Q: A glycine, with no side chain to cover its backbone, sits on a helix of this target, an ABM domain-containing protein from Micromonosporaceae.

The target sequence is MARRAATATGPGAPRPQPQRAVLTEPARREYSPPYVHSHPGTPPPRAGVTQFATPFLPGRPADPEASTAPPLGILAGMVLEVGLIDVTTGSEDDFATAYRTARELLTDTPGCRSVRMTRGVESPSRFVLLVEWDSVEAHEKNFRASDRFARWRGLIGPYFAQPPRVEHFTDLA

The starting minibinder is MEREFKMITLMKYKMEGEERYTVVAEDEDGNVYDKRVSKEEAAYYKSLPAVTYMDDTDGFGQI

In silico complex, binder last:
């Protein structure tokens, strides 16, 4: 039996906001959760990467140096992704909560070095996402061309007041 | 079985030159679920008032 979900017909805001929903099983059991924080499209835990899959024994430190530094003569061109996100007025706290749920989709992506989300002081509905990548290719191939991107956009996208602007920058020499 | 989600989004997007649909949902405990769905299943989700539909075939991925 389908239920009417509570719709946030926003007082004062015409743009729809994400709504809580109750789904019944009658039509689709496929969206019953086979994935609890387990993402088949995310990089799988490796047998040698124990920080996420197995507890560490106290006497053996995790090996944070499993990957080698980039070769000399090629700086891994760190690029900064800057995402300007305008959030629908009134949904900023819900957006922040959704981001906190979703941020591991970025931090778990190969080639992602760091993730920060910031909120405007002068414009509290404006957020800036700052992600350091090994390269634009790492962002595009490992995140945007993956199922984790669909999950990311599905979690945070409902709060966008308009399409975000995303560009990449390098440090000045 | 009835399950309560605080958010359900149907995503239409383009990957490897083809249109795809994925449903993404978050429950009250913060667990995230996703499932790729057919165009026919997507039509069902689009009919539900509680589901946010997003067409991202021309959006964010244009960079």
């Amino acid at each position: 039996m389908a239920r009417r979900a509570a719709t946030a017909t926003g007082p004062g805001a015409p743009r729809p906001q994400p709504q809580r929903a109750v789904l019944t099983e009658p039509a689709r059991r496929e969206y019953s959760p086979p994935y609890v924080h387990s993402h088949p499209g995310t990089p799988p835990p490796r047998a040698g990467v124990t920080q996420f899959a197995t507890p560490f024994l106290p006497g053996r430190p995790a090996d944070p140096e499993a990957s080698t530094a980039p070769p000399l003569g090629i700086l891994a061109g760190m690029v900064l992704e800057v995402g300007l996100i305008d959030v629908t007025t009134g949904s900023e706290d819900d957006f922040a909560t959704a981001y906190r749920t979703a941020r591991e989709l970025l931090t778990d992506t190969p080639g992602c070095r760091s993730v920060r989300m910031t909120r405007g002081v002068e414009s509290p509905s404006r957020f800036v996402l700052l992600v350091e990548w090994d390269s634009v290719e790492a962002h595009e191939k490992n995140f945007r061309a993956s199922d984790r991107f669909a999950r990311w956009r599905g979690l945070i996208g409902p709060y966008f007041a308009q399409p975000p602007r995303v560009e990449h920058f390098t440090d000045l020499a | 079985m009835e399950r309560e989600f605080k958010m359900i989004t149907l995503m239409k997007y383009k990957m490897e030159g083809e249109e795809r649909y994925t449903v993404v949902a978050e429950d009250e405990d913060g667990n995230v679920y996703d499932k790729r769905v057919s165009k026919e299943e997507a039509a069902y989700y689009k009919s539900l008032p509680a589901v946010t539909y997003m067409d991202d075939t021309d959006g964010f991925g244009q960079i």

How are substitutions in the binder judged?

A: Each round is compared with the best design so far. All structures and outcomes are computed, not measured.

Q: What does K35F+L48V+D56F+F60M do?

A: Predicted affinity falls, and no reliable pose emerges. Binder loop residues Asp56 and Phe60 originally meet target Arg153, so losing the aspartate's salt bridge may contribute.

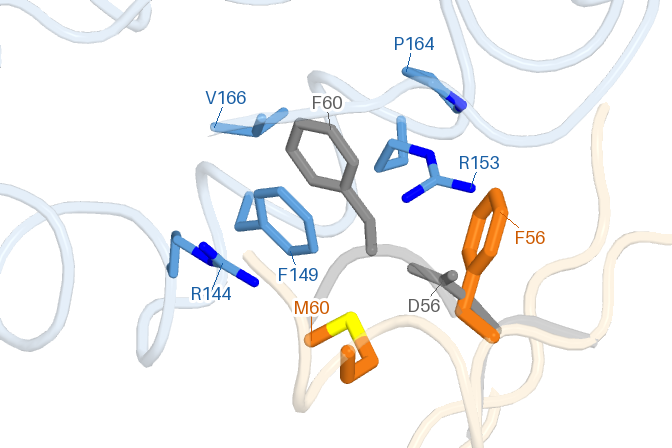
F60M and D56F overlaid on the earlier pose near target Arg153 and Pro164, with old side chains gray, new ones orange and target residues blue. Only one of the repeated predictions is pictured each time, with dashes for its possible hydrogen bonds; only those that persist from model to model count as bonds in the text.

Q: And M11V+T52N+M54Q?

A: Predicted affinity rises, and these carry forward. On the binder's first strand, Val11 trades target Gly154 for Ala150. On its fourth, Asn52 keeps the contact with target Pro158, while Gln54 hydrogen-bonds to the target's Gly157 backbone, which methionine's side chain could not do.

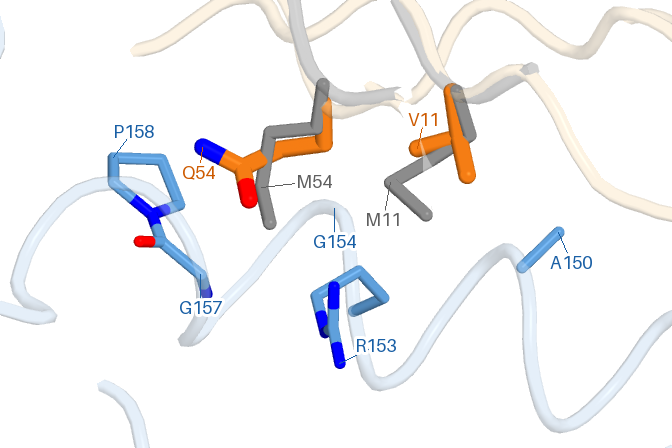
M54Q and M11V in the new pose, near target Ala150, Arg153 and Gly157.

Q: How about V24Q+K35F+Q54Y?

A: Computed binding goes down sharply, with no dependable pose. Binder Val24, on the second strand, had rested on target Arg151, Gly154 and Leu155. Glutamine may be too polar there, and Tyr54 gives up the amide that bonded to the target.

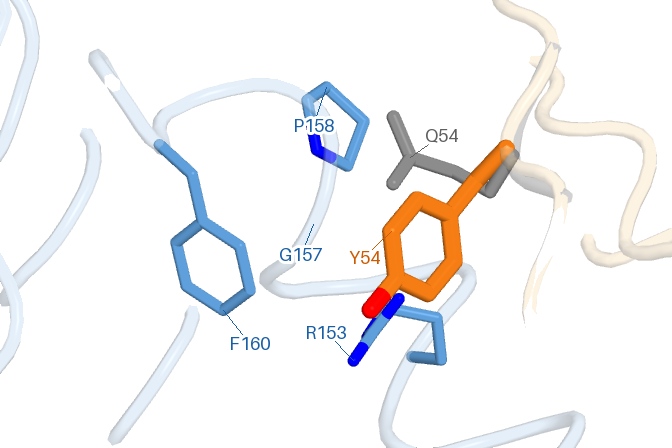
Q54Y overlaid on the earlier pose, near target Gly157 and Pro158.

Q: What about R3K+M7L+R36K+Q62L?

A: This is expected to enhance affinity, and all four stay. Binder Leu7, on the first strand, lies against target Leu155 and Pro158, a good hydrophobic match. On the binder's third strand, Lys36 gains a salt bridge to target Asp147. Either could help.

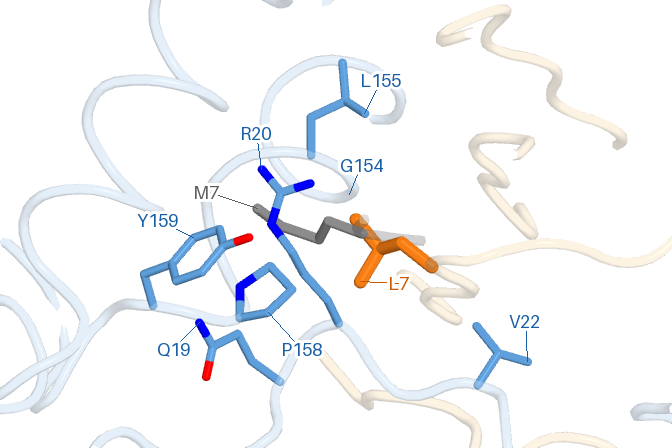
M7L beside target Leu155, Pro158 and Tyr159.

Q: And K36R+N52T+L62K?

A: Predicted affinity decreases greatly. All three binder positions lose hold, including the bridge to target Asp147 and the packing on target Pro158. Arginine keeps the charge at 36, yet does not reproduce lysine's pairing.

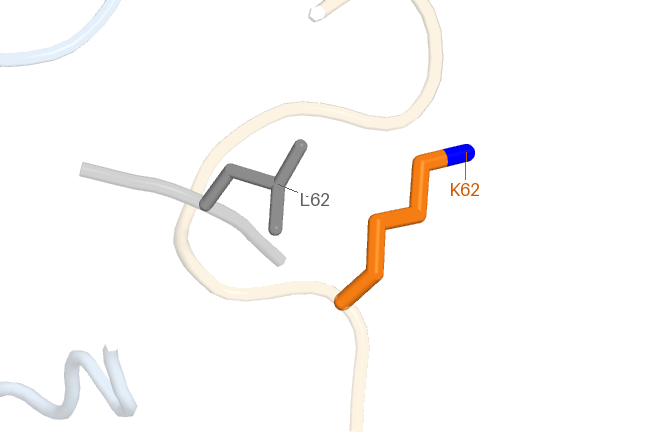
L62K in the new pose, with no target residue close enough to draw.

Q: What comes of K14L+E26L+E28D?

A: It ranks higher and becomes the best design so far. On the binder's second strand, Leu26 settles against target Leu155, a greasy neighbor that glutamate only grazed. Binder positions 14 and 28 make no lasting contact, but the pose shifts, bringing binder Leu62 onto target Arg144 and Phe149.

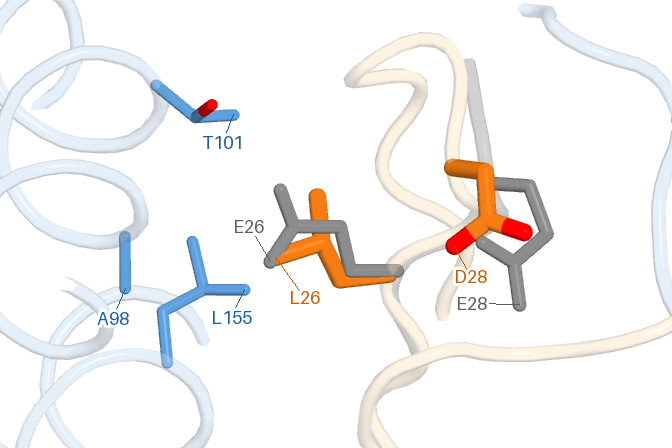
E26L and E28D in the new pose, near target Thr101 and Leu155.

Q: And D34I+K36N?

A: Predicted affinity falls steeply. The binder's third strand loses its salt bridges to target Arg151 and Asp147. Binder Ile34 still touches the arginine, which suggests that packing cannot replace these charge pairs.

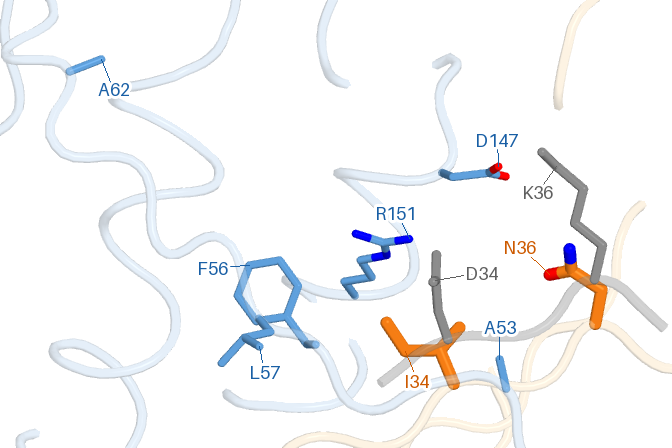
D34I and K36N near target Asp147 and Arg151.

Q: How does E4V+L7E+V23E fare?

A: It ranks far lower, and its pose is uncertain. Of these binder strand positions, only Leu7 had steady contacts, with target Leu155 and Pro158. A charge on that nonpolar patch is the likeliest problem.

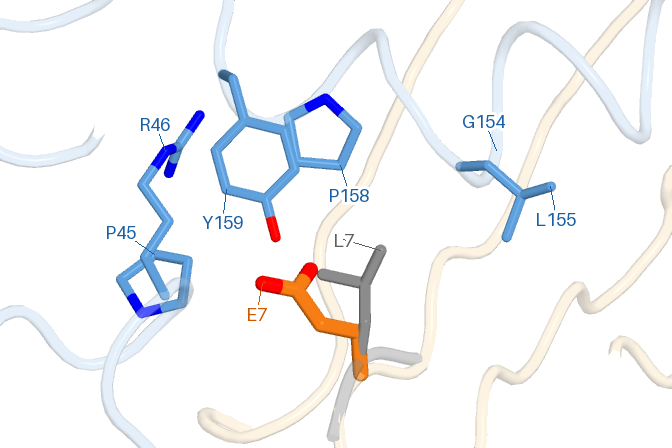
L7E overlaid on the earlier pose, near target Leu155 and Pro158.

Q: What about T9W+K36N+G61W?

A: Computed binding goes down greatly, leaving no trustworthy pose. Binder Thr9 had hydrogen-bonded to the backbone of target Gly154, and the backbone of binder loop residue Gly61 to target Arg153. Tryptophans may crowd both spots, and Asn36 again removes a charge.

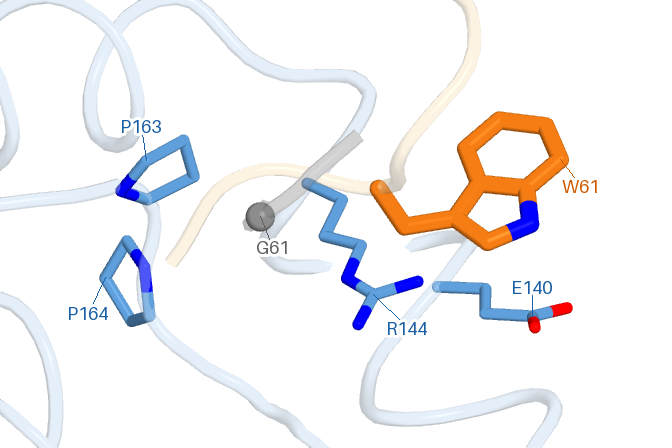
G61W overlaid on the earlier pose, near target Arg144 and Pro164.

Q: And E2Y+K3Y+F5N+V23L?

A: This is expected to reduce affinity. Binder Glu2 and Phe5 had packed on target Val22 and Phe52, whereas the altered first strand only brushes the target. The pose shifts, and the binder's tail loses its bonds to target Arg144 and Trp152.

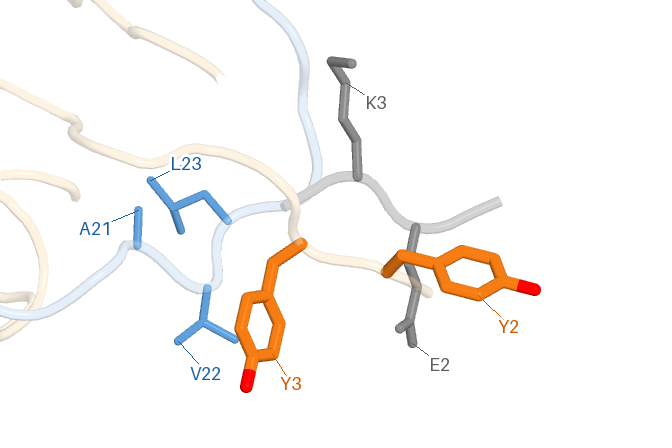
K3Y and E2Y in the new pose, beside target Ala21, Val22 and Leu23.

Q: What does V11I+N52T do?

A: Predicted affinity decreases. The larger binder Ile11 moves from target Ala150 to Gly154, while binder Thr52 still meets target Pro158. These contacts do not clearly explain the drop.

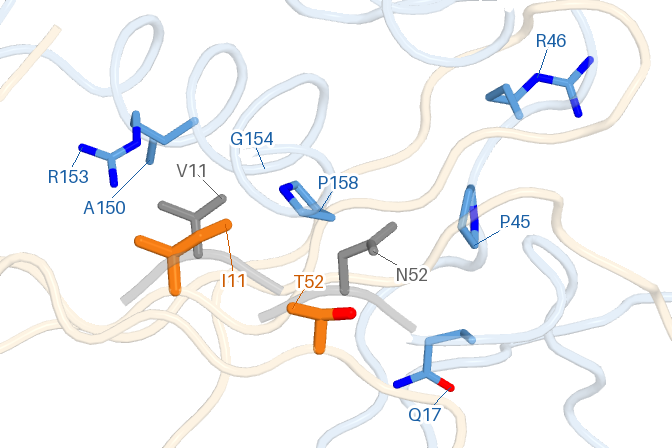
N52T and V11I near target Ala150, Gly154 and Pro158.

Q: And Y33D+N52D+L62Y+I63W?

A: It ranks lower. The binder's terminal Ile63 had nestled among target Gly83, Ile85, Leu129, Phe160, Pro164 and Val166. Tryptophan, perhaps too big for that pocket, rests on target Arg144 instead, and binder Tyr62 loses leucine's contacts.

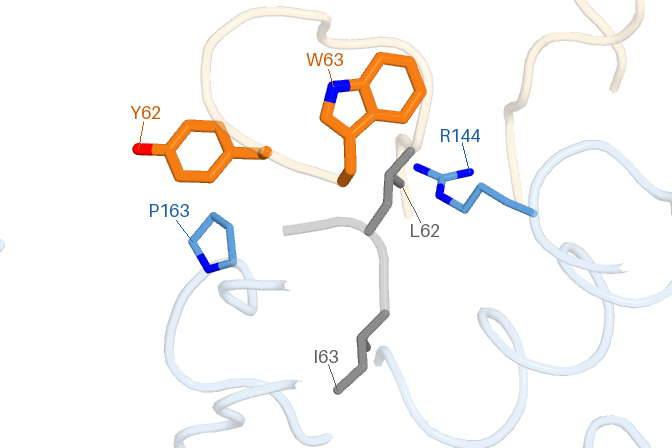
I63W and L62Y in the new pose, near target Arg144 and Pro163.

Q: How about E4T+L26V+G61V?

A: Predicted affinity falls. The shorter binder Val26 hardly reaches target Leu155, and binder Val61 loses the backbone bond to target Arg153. The tail may need glycine's flexibility, since neighboring Leu62 also loses packing.

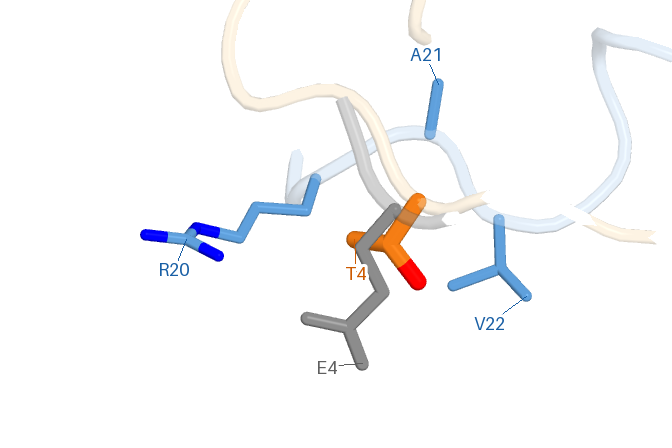
E4T in the new pose, near target Arg20, Ala21 and Val22.

Q: And K6L+L7R+L26I?

A: Computed binding goes down sharply. Binder Arg7 reaches target Pro158 and Tyr159, but both it and binder Ile26 leave target Leu155. Uncovering that leucine plausibly costs much.

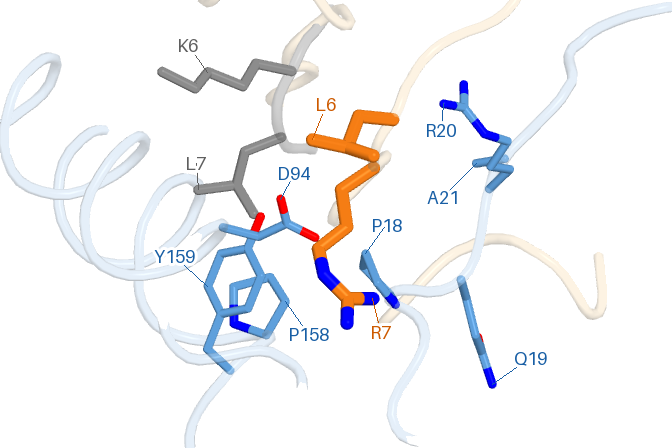
L7R and K6L near target Arg20, Pro158 and Tyr159.

Q: What about E4Y+Y33L?

A: Predicted affinity decreases. Binder Tyr4 gains packing on target Arg20, and binder position 33 has no steady contact before or after. The contacts leave this result unexplained.

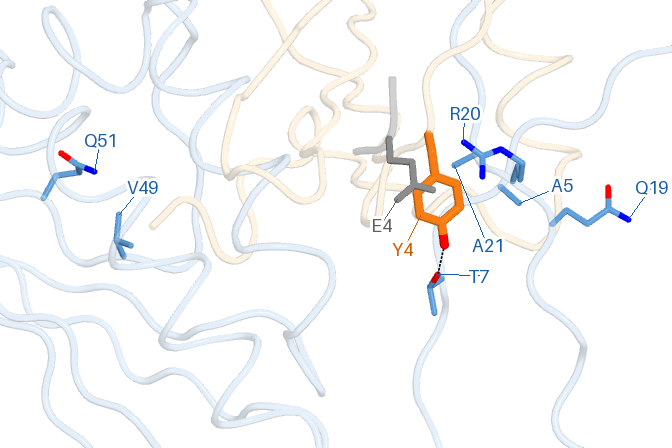
E4Y beside target Gln19, Arg20 and Ala21.

Q: And K3R+A50F+I63L?

A: Predicted affinity is essentially unchanged, so these are not kept. Binder Arg3 pairs backbones with target Leu23, and loop residue Phe50 of the binder covers target Ala21 and Leu23. Binder Leu63 occupies the pocket but loses target Leu129 and the bond to Trp152. Gains and losses may cancel.

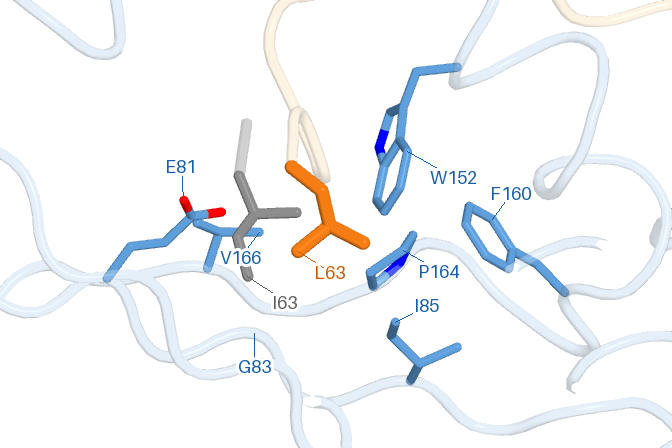
I63L among target Ile85, Phe160, Pro164 and Val166.

Q: What does I8A+F60E do?

A: Computed binding goes up, and both carry forward. Neither binder residue had a steady contact, and the new Ala8 only skims target Ala21 and Leu23. The benefit may be indirect, as the pose shifts to put binder Glu4 on target Arg20 and binder Val11 on target Arg153.

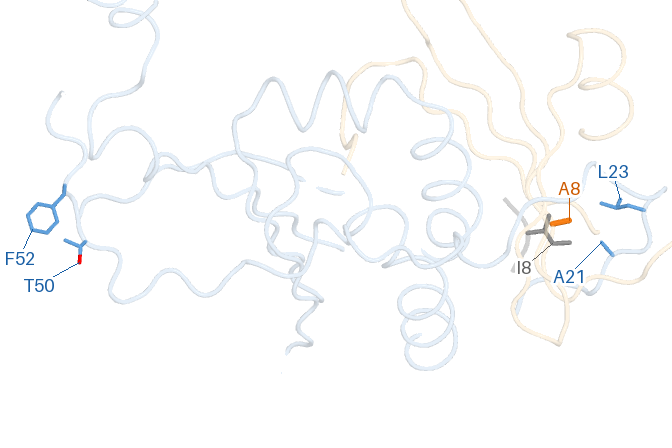
I8A near target Ala21 and Leu23.

Q: And T9Q+D28E+Y45H?

A: It ranks far lower. Binder Gln9 still touches target Gly154 but loses threonine's hydrogen bond, probably through its extra length. On the binder's helix, His45 loosens the contact with target Leu23, while binder Glu28 preserves a salt bridge to target Arg20.

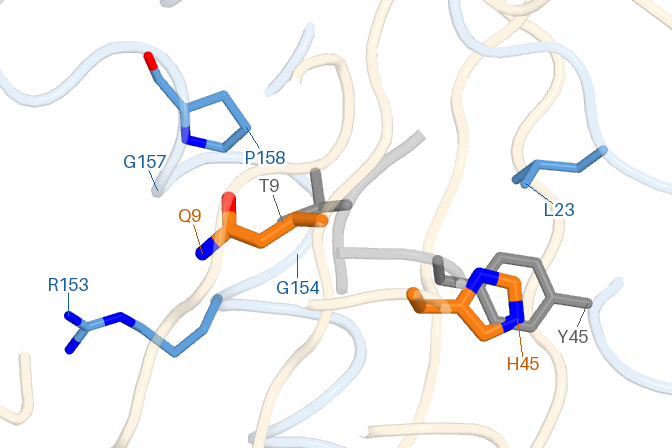
T9Q and Y45H near target Leu23, Gly154 and Pro158.

Q: Which design is best overall?

A: The one completed by I8A+F60E, which has a confidently modelled interface and ranks far higher than the start.

Its sequence is MEKEFKLATLVKYLMEGEERYTVVALDDDGNVYDKKVSKEEAAYYKSLPAVNYQDDTDGEGLI

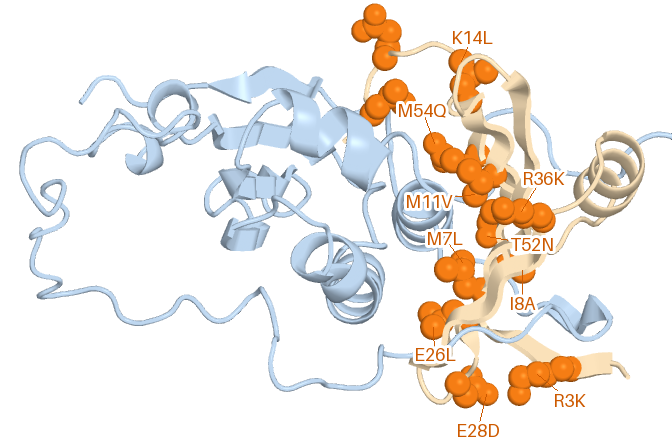
The final complex, with the target pale blue, the binder pale orange and side chains that differ from the start as orange spheres.

Q: What does this target want from a binder?

A: The predictions favor a sheet laid across the helical surface around target Gly154, though grouped substitutions make each position's role an inference. Binder Thr9 and Gln54 offer hydrogen bonds to the backbones of target Gly154 and Gly157, while binder Leu7, Val24 and Leu26 cover target Leu155 with aliphatic side chains. Around them, binder Asp34, Lys36 and Asp56 complement target Arg151, Asp147 and Arg153.

At one end, the binder's first strand pairs with the backbone of target Ala21 and Leu23. At the other, a flexible Gly61 and hydrophobic Leu62 lead to Ile63, whose medium-sized aliphatic side chain fills the pocket by target Phe160 and Val166. The predictions disfavor charge at binder position 7, larger residues at 9 and 61, aromatics at 62 and 63, and loss of the salt bridges.